Interface mutations in a minibinder against a bacterial DUF4065 domain-containing protein

The target is a DUF4065 domain-containing protein from bacteria.

Target sequence: MERTELVKAAMAAGGPDATYGPAQLQKLFFLIDREIASLVDGPVFQFNPYDYGPFDSEVYDTVGELQVNGSAVVDHSQRFRTYSLTPQGYHEGAAILQQMSGDARHFIERAASWVRSVSFQEMVSAIYKQYPDMKANSIFKE

Starting binder sequence: MIVFKILDKIEKKLEKEGFSKSAKKIVKRYRKYLKKNYSDKELKENKKDLKESILFMLELISYFVIDEEKEKTVEELKKLVDKKLN

Predicted complex (target, then binder):
Amino acid sequence: MERTELVKAAMAAGGPDATYGPAQLQKLFFLIDREIASLVDGPVFQFNPYDYGPFDSEVYDTVGELQVNGSAVVDHSQRFRTYSLTPQGYHEGAAILQQMSGDARHFIERAASWVRSVSFQEMVSAIYKQYPDMKANSIFKE
Amino acid sequence: MIVFKILDKIEKKLEKEGFSKSAKKIVKRYRKYLKKNYSDKELKENKKDLKESILFMLELISYFVIDEEKEKTVEELKKLVDKKLN
């Protein structure tokens, strides 16, 4: 899949009003690339270990492209940036999500729900325990 | 090692109940990772971390499950892991 298509679909999986923080997006697309790459003709990003686990700055660049095209909003009014889809972006993403296989769609919906439901600390800890190769540059633990 | 006995039970249960190939691959990948990267001593010394990682492994497996009976099976396996790796 193209990056913009996958990002629209996965962000839409959280629902029409879903917002995402920076770490939530990174871990969401990391899980998709690691666990269902074959279902989405991925991996679509290149995650490397960083201070708090897997990171690819092109995740944010892709949302920036979506914002330019009227499909997403990057909101700076909060302490941390938040990312969301516009109504147009949501309709586009939901349509793409519906065209995906049932297994891919279900995984993405569950992963999107998970990253939005846990604290930053819970998320980083869980990722490190399941994907310890992503701890290599961590400042979170020894 | 108790951790590998637990993974055996999980893998057998997933097979018996017809979980997807993708779900079963998660267990196989994690088993291979543990064997490659941990000594028996390290596995014994890191029981709490191994419990938490296996619980998250089961959470990931649940992402491939649509059907309510299989979701209940995953929850039962999480309880087994909590009990056995306390």

Every structure and outcome described here reflects a computed view of the interface, not a laboratory measurement.

1. If the starting binder undergoes Glu52→His and Glu59→Tyr, both in helix 4, its complex with the target is predicted to form far less readily. The glutamates form salt bridges with target Lys129 and Arg110, respectively, whereas the mutant cannot be placed reliably. Losing charge pairing may be responsible, but the two effects cannot be separated. The starting sequence remains the working design.

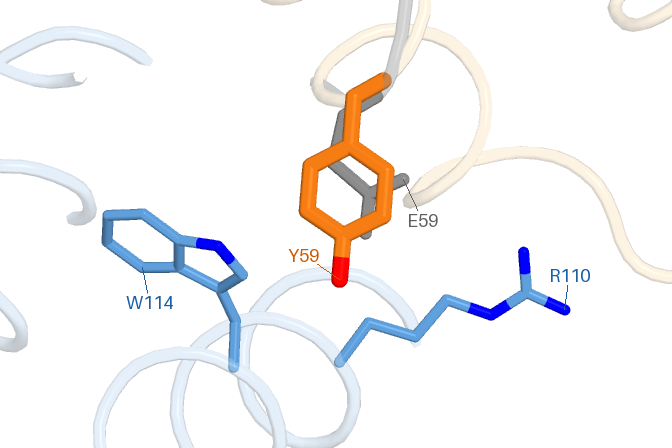
Glu59→Tyr beside target Arg110 and Trp114, with the old side chain gray, the new one orange and target residues blue. Only one of the repeated predictions is pictured each time, with dashes for its possible hydrogen bonds; the discussion ignores those that don't recur across predictions.

2. Glu59→Gln, applied alone, yields a far tighter predicted binder. The neutral amide gives up the salt bridge with target Arg110 and only grazes Trp114. The binder shifts: its Arg29 adds packing and a backbone hydrogen bond at target Glu35, and its Tyr30 meets Gln130. Meanwhile, binder Leu60 leaves Gln130, and Ser62 and Val65 each lose a hydrogen bond, to Arg110 and His106 respectively. The salt bridge may have held a less favorable pose. This mutant becomes the working design.

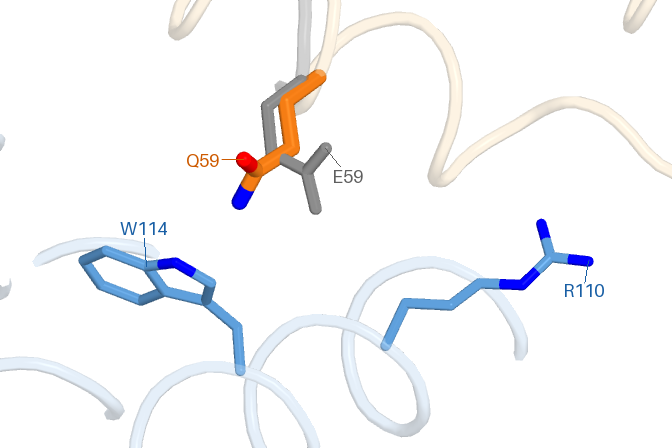
Glu59→Gln with target Arg110 and Trp114.

3. According to the prediction, the mutant with Ile26→Lys in helix 2 and Leu60→Asn in helix 4 binds far worse than the working design. Leu60 rests against target Glu35 and Phe107, and Ile26 brushes Glu35; after mutation, no dependable arrangement emerges. Polar replacements probably suit this packing poorly, though neither can be blamed individually. Both are discarded.

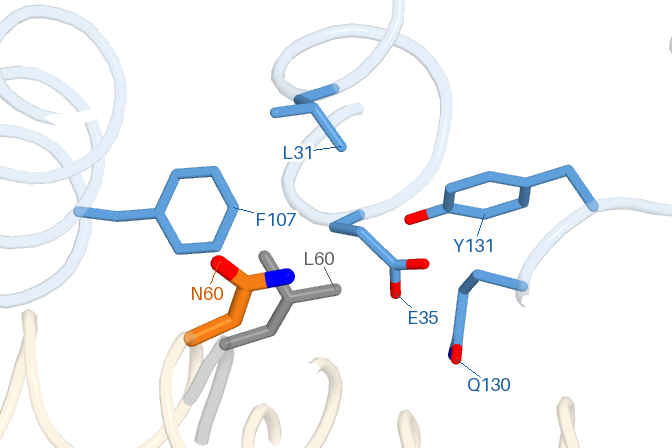
Leu60→Asn, laid onto the earlier design's pose, among target Leu31, Glu35, Phe107, Gln130 and Tyr131.

4. If the binder takes on Glu17→Gln in helix 1 and Arg29→Ser in helix 2, its engagement is expected to be severely impaired. Position 17 makes no lasting contact in either form. Serine, short and uncharged, loses the salt bridge, hydrogen bond and packing that Arg29 makes with target Glu35, and the backbone of binder Tyr63 releases Arg110. Arg29→Ser is the likelier cause, although it is not isolated, and the pair is dropped.

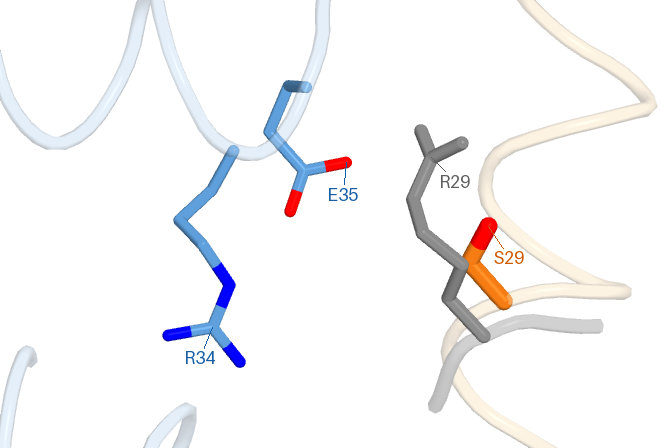
Arg29→Ser near target Arg34 and Glu35.

5. If we introduce Ser53→Ala in helix 4, modelled binding holds about steady. Both small side chains lie against target Lys129, suggesting that the hydroxyl is dispensable. Binder Ile26 and Leu60 gain packing with target Glu35 and Leu31, respectively, while Arg29 loses part of its hold on Glu35. Serine is retained.

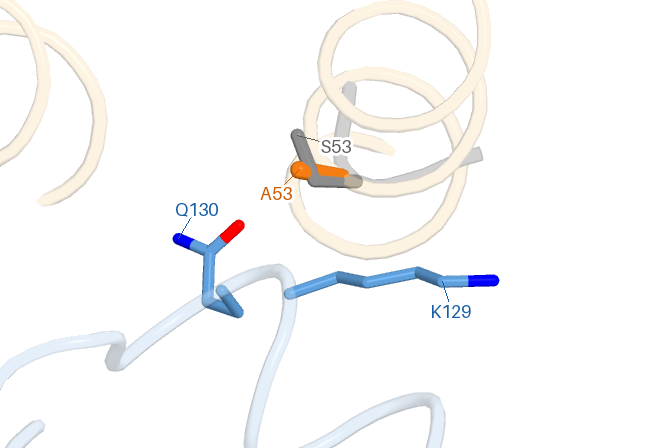
Ser53→Ala beside target Lys129 and Gln130.

6. With Asp8→Asn in helix 1 and Ile61→Val in helix 4, the complex is predicted to form more readily. One mutation removes a charge and the other trims a hydrophobic side chain, but neither position touches the target consistently, before or after. The contacts do not explain the gain. Both mutations enter the working design.

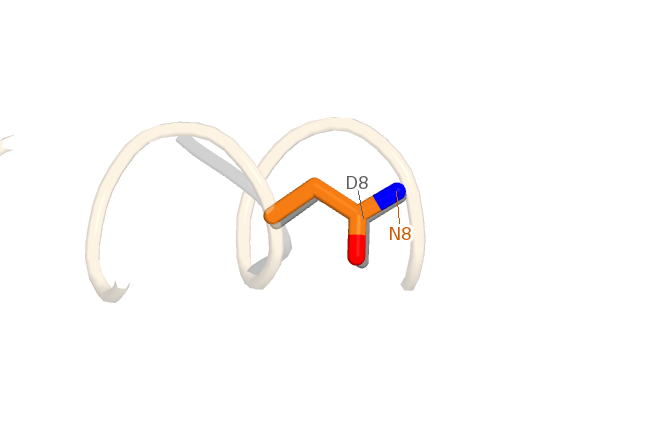
Asp8→Asn, with no target residue near enough to be drawn.

7. Phe56→Leu, applied to helix 4, yields a far looser binder in the prediction. The phenylalanine ring nestles among target Leu31, Trp114, Ala126 and Gln130, while the leucine mutant finds no well-defined position. Leucine is also hydrophobic, so the site appears to need the size or flat face of the ring. Phe56 stays.

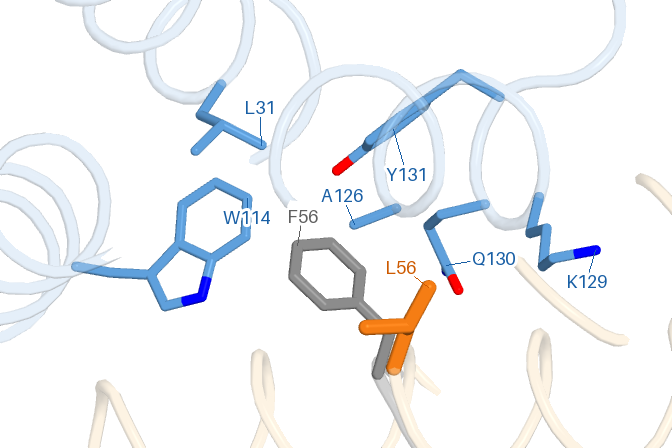
Phe56→Leu among target Leu31, Trp114, Ala126 and Gln130.

8. The Tyr38→Arg mutant, altered in a loop, is computed to bind about as well as the working design. Arginine preserves the contact with target Pro132, plausibly because its long side chain can cover the proline much as a ring does. The mutation is not carried forward.

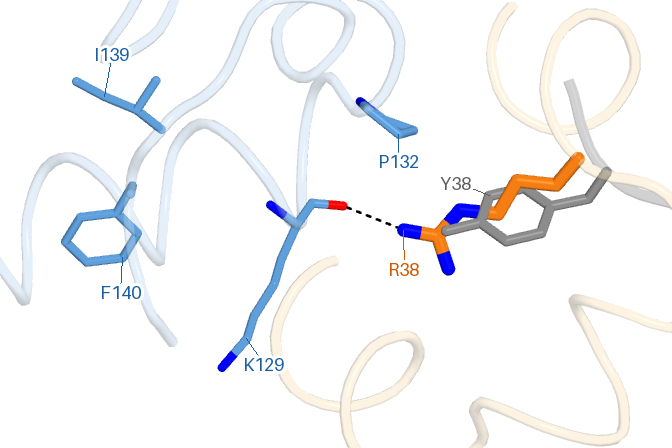
Tyr38→Arg with target Lys129, Pro132, Ile139 and Phe140.

9. If helix 2 takes on Ser22→Lys, predicted engagement is greatly impaired. Serine sits against target Asp103 and hydrogen-bonds to it. The longer lysine instead reaches Glu35, forming a salt bridge and a backbone hydrogen bond, while binder Arg29 and Leu60 lose contacts there. New contacts from binder Leu60, Phe64 and Val65 apparently do not compensate. Lysine may compete for an already occupied partner, and serine is kept.

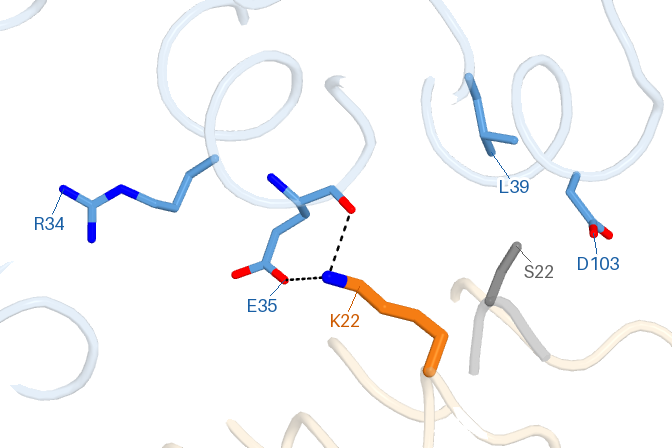
Ser22→Lys near target Arg34, Glu35, Leu39 and Asp103.

10. If we introduce Phe64→Tyr in helix 4, we see far looser modelled binding. Phe64 fits against target Ile36, Asp103 and Phe107, but the mutant's placement is uncertain. The added hydroxyl may be hard to accommodate in this largely nonpolar site. The working design is unchanged.

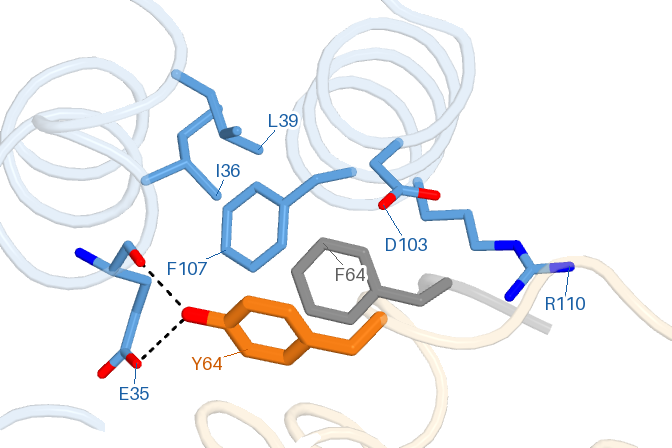
Phe64→Tyr among target Glu35, Ile36, Asp103 and Phe107.

11. If the binder undergoes the loop mutation Tyr38→Val, the complex is expected to form far less readily. Valine contacts target Phe140 in place of Pro132, while binder Ser53 gains a hydrogen bond to the Lys129 backbone and Leu60 meets Leu31. Since arginine is tolerated here, reaching Pro132 seems to matter more than aromaticity. Tyr38 remains.

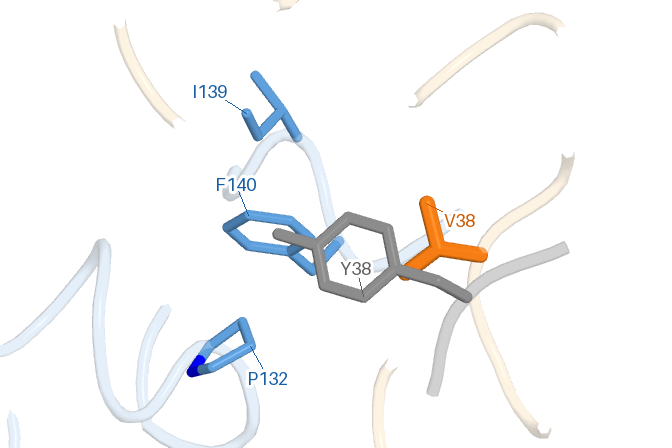
Tyr38→Val with target Pro132, Ile139 and Phe140.

12. Ser62→Pro, late in helix 4, yields a far weaker predicted binder. The serine backbone hydrogen-bonds to target Arg110, whereas the proline mutant has no trustworthy bound arrangement. Proline lacks an amide hydrogen and probably distorts the turn carrying binder Tyr63 and Phe64. It is rejected.

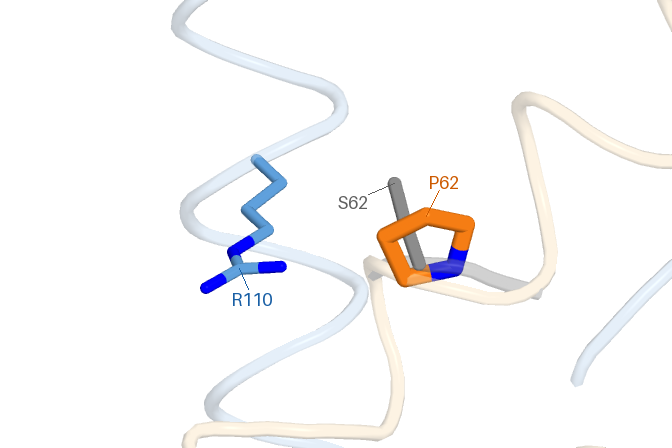
Ser62→Pro beside target Arg110.

13. According to the prediction, the helix 4 mutant Phe56→Val binds far worse than the working design. Without the ring that spans target Leu31, Trp114, Ala126 and Gln130, the binder again cannot be positioned with confidence. Valine, like leucine, seems too small to fill the site, and phenylalanine is kept.

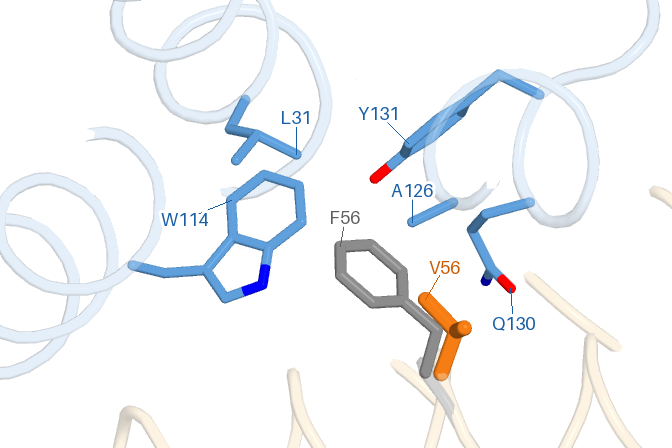
Phe56→Val among target Leu31, Trp114, Ala126, Gln130 and Tyr131.

14. If the binder takes on Glu52→Tyr in helix 4, its engagement is predicted to be impaired. Glutamate lies along target Lys129 and pairs with its charge. Tyrosine makes only glancing contact, and binder Asp49 also loses its packing against that lysine. An acidic partner appears to suit Lys129 better than an aromatic one, and Glu52 stays.

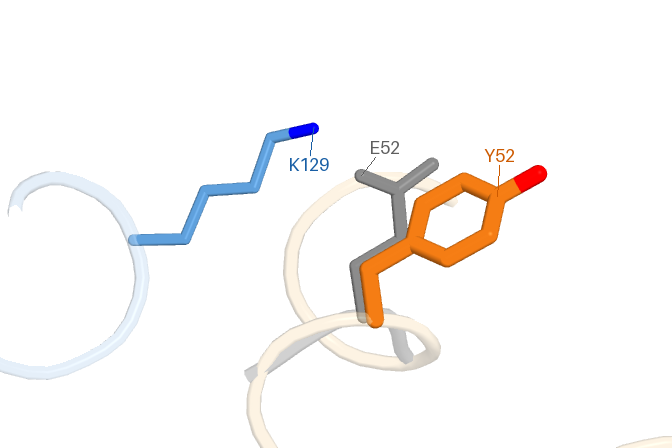
Glu52→Tyr beside target Lys129.

15. If we introduce Gln59→Asp and Tyr63→Leu in helix 4, computed binding is far looser. Gln59 only skims target Trp114, but Tyr63 covers Phe107, Arg110 and Ala111 and bonds to Arg110 through its backbone. The mutant has no reliable placement. Losing the ring, restoring a negative charge at position 59, or both could be responsible. Neither mutation is kept.

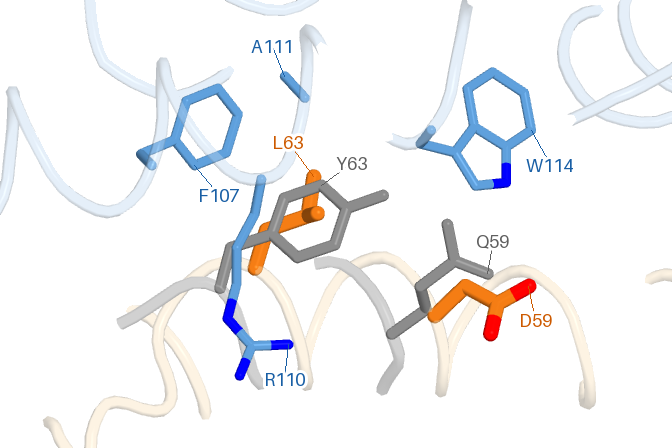
Tyr63→Leu and Gln59→Asp with target Phe107, Arg110, Ala111 and Trp114.

16. If helix 2 undergoes Tyr33→Gln, the complex is predicted to form more readily. Tyrosine lies across target Tyr131, Pro132 and Asp133, hydrogen-bonding to the side chain and backbone of the aspartate. Glutamine keeps the Tyr131 and Pro132 contacts but bonds instead to target Arg34 and the Gln130 backbone. Its flexible amide, both donor and acceptor, may bridge these two stretches of the target more effectively. This mutant becomes the working design.

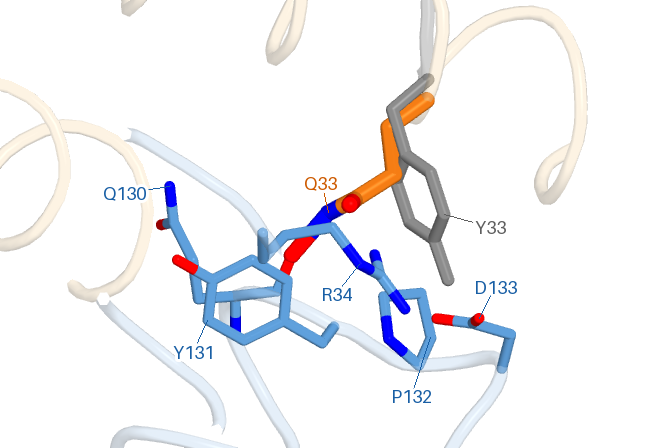
Tyr33→Gln among target Arg34, Gln130, Tyr131, Pro132 and Asp133.

17. Tyr30→Gly, applied to helix 2, yields a binder predicted to be roughly equivalent to the working design. Glycine retains little of the ring's contact with target Gln130, but binder Ser53 and Met57 now engage that residue. This may offset the loss, even though binder Gln33 gives up its hydrogen bonds and Ser22 its packing against Asp103. Tyr30 is retained.

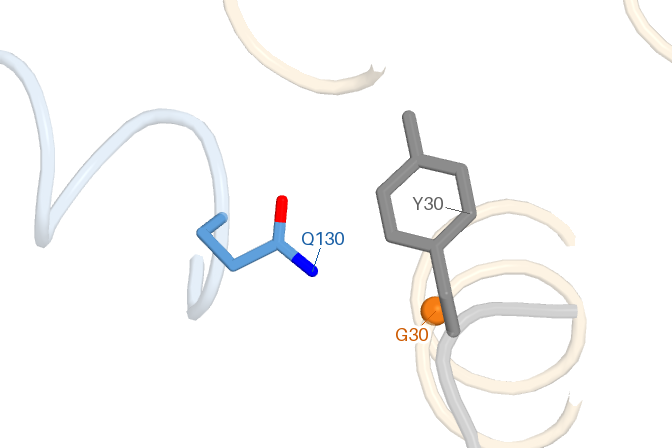
Tyr30→Gly beside target Gln130.

18. According to the prediction, Phe64→Tyr, now made alongside Gln33, gives far worse binding than the working design. Tyrosine keeps this helix 4 position against target Ile36, Asp103 and Phe107 and adds a hydrogen bond to the Glu35 backbone. Binder Leu60 also meets Gln130, and binder Glu71 pairs with Arg110. However, binder Ser22 and Ile26 lose their hold on Asp103 and Glu35, suggesting that the hydroxyl is accommodated at the expense of helix 2. Phe64 is kept.

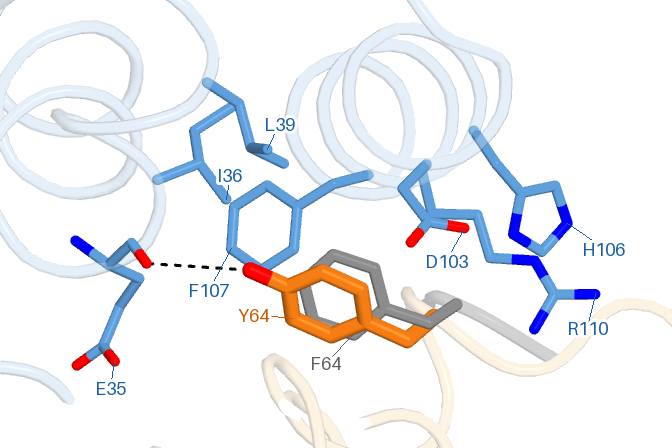
Phe64→Tyr with target Glu35, Ile36, Asp103, Phe107 and Arg110.

The best design overall is mutant 16, which carries Asp8→Asn, Tyr33→Gln, Glu59→Gln and Ile61→Val and is predicted to bind far better than the starting design.

Final binder sequence: MIVFKILNKIEKKLEKEGFSKSAKKIVKRYRKQLKKNYSDKELKENKKDLKESILFMLQLVSYFVIDEEKEKTVEELKKLVDKKLN

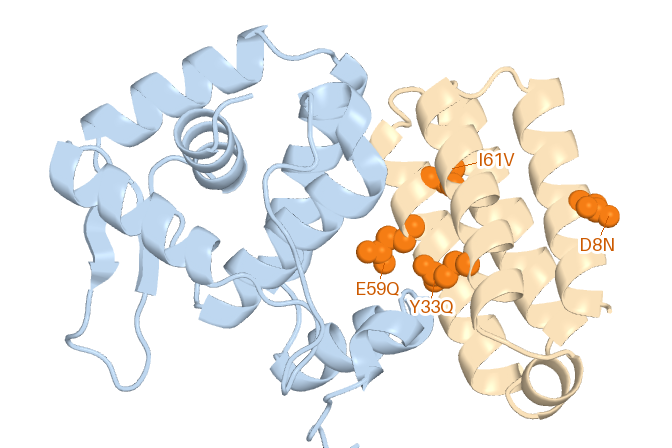
The final complex, with the target pale blue, the binder pale orange and side chains that differ from the start as orange spheres.

The predictions favor a hydrophobic face on binder helix 4: Phe56 against target Trp114, Ala126 and Gln130, with Leu60, Tyr63 and Phe64 around target Phe107. The evidence is most direct for the two phenylalanines, since Leu60 and Tyr63 change only in double mutants. On the same helix, they favor neutral glutamine over glutamate at position 59, an acidic residue at 52 near target Lys129, and an undisturbed backbone at 62 to meet target Arg110.

On helix 2, the predictions favor a small polar Ser22 facing target Asp103, Gln33 between target Arg34 and Gln130, and probably a positive Arg29 at target Glu35. Loop position 38 appears to need a side chain long enough to reach target Pro132, whereas position 30 tolerates glycine and position 53 alanine. The changes to avoid are smaller aliphatic residues at 56, tyrosine at 52 or 64, proline at 62, lysine at 22 and valine at 38. An added salt bridge or hydrogen bond does not ensure better predicted binding, particularly when it displaces existing contacts.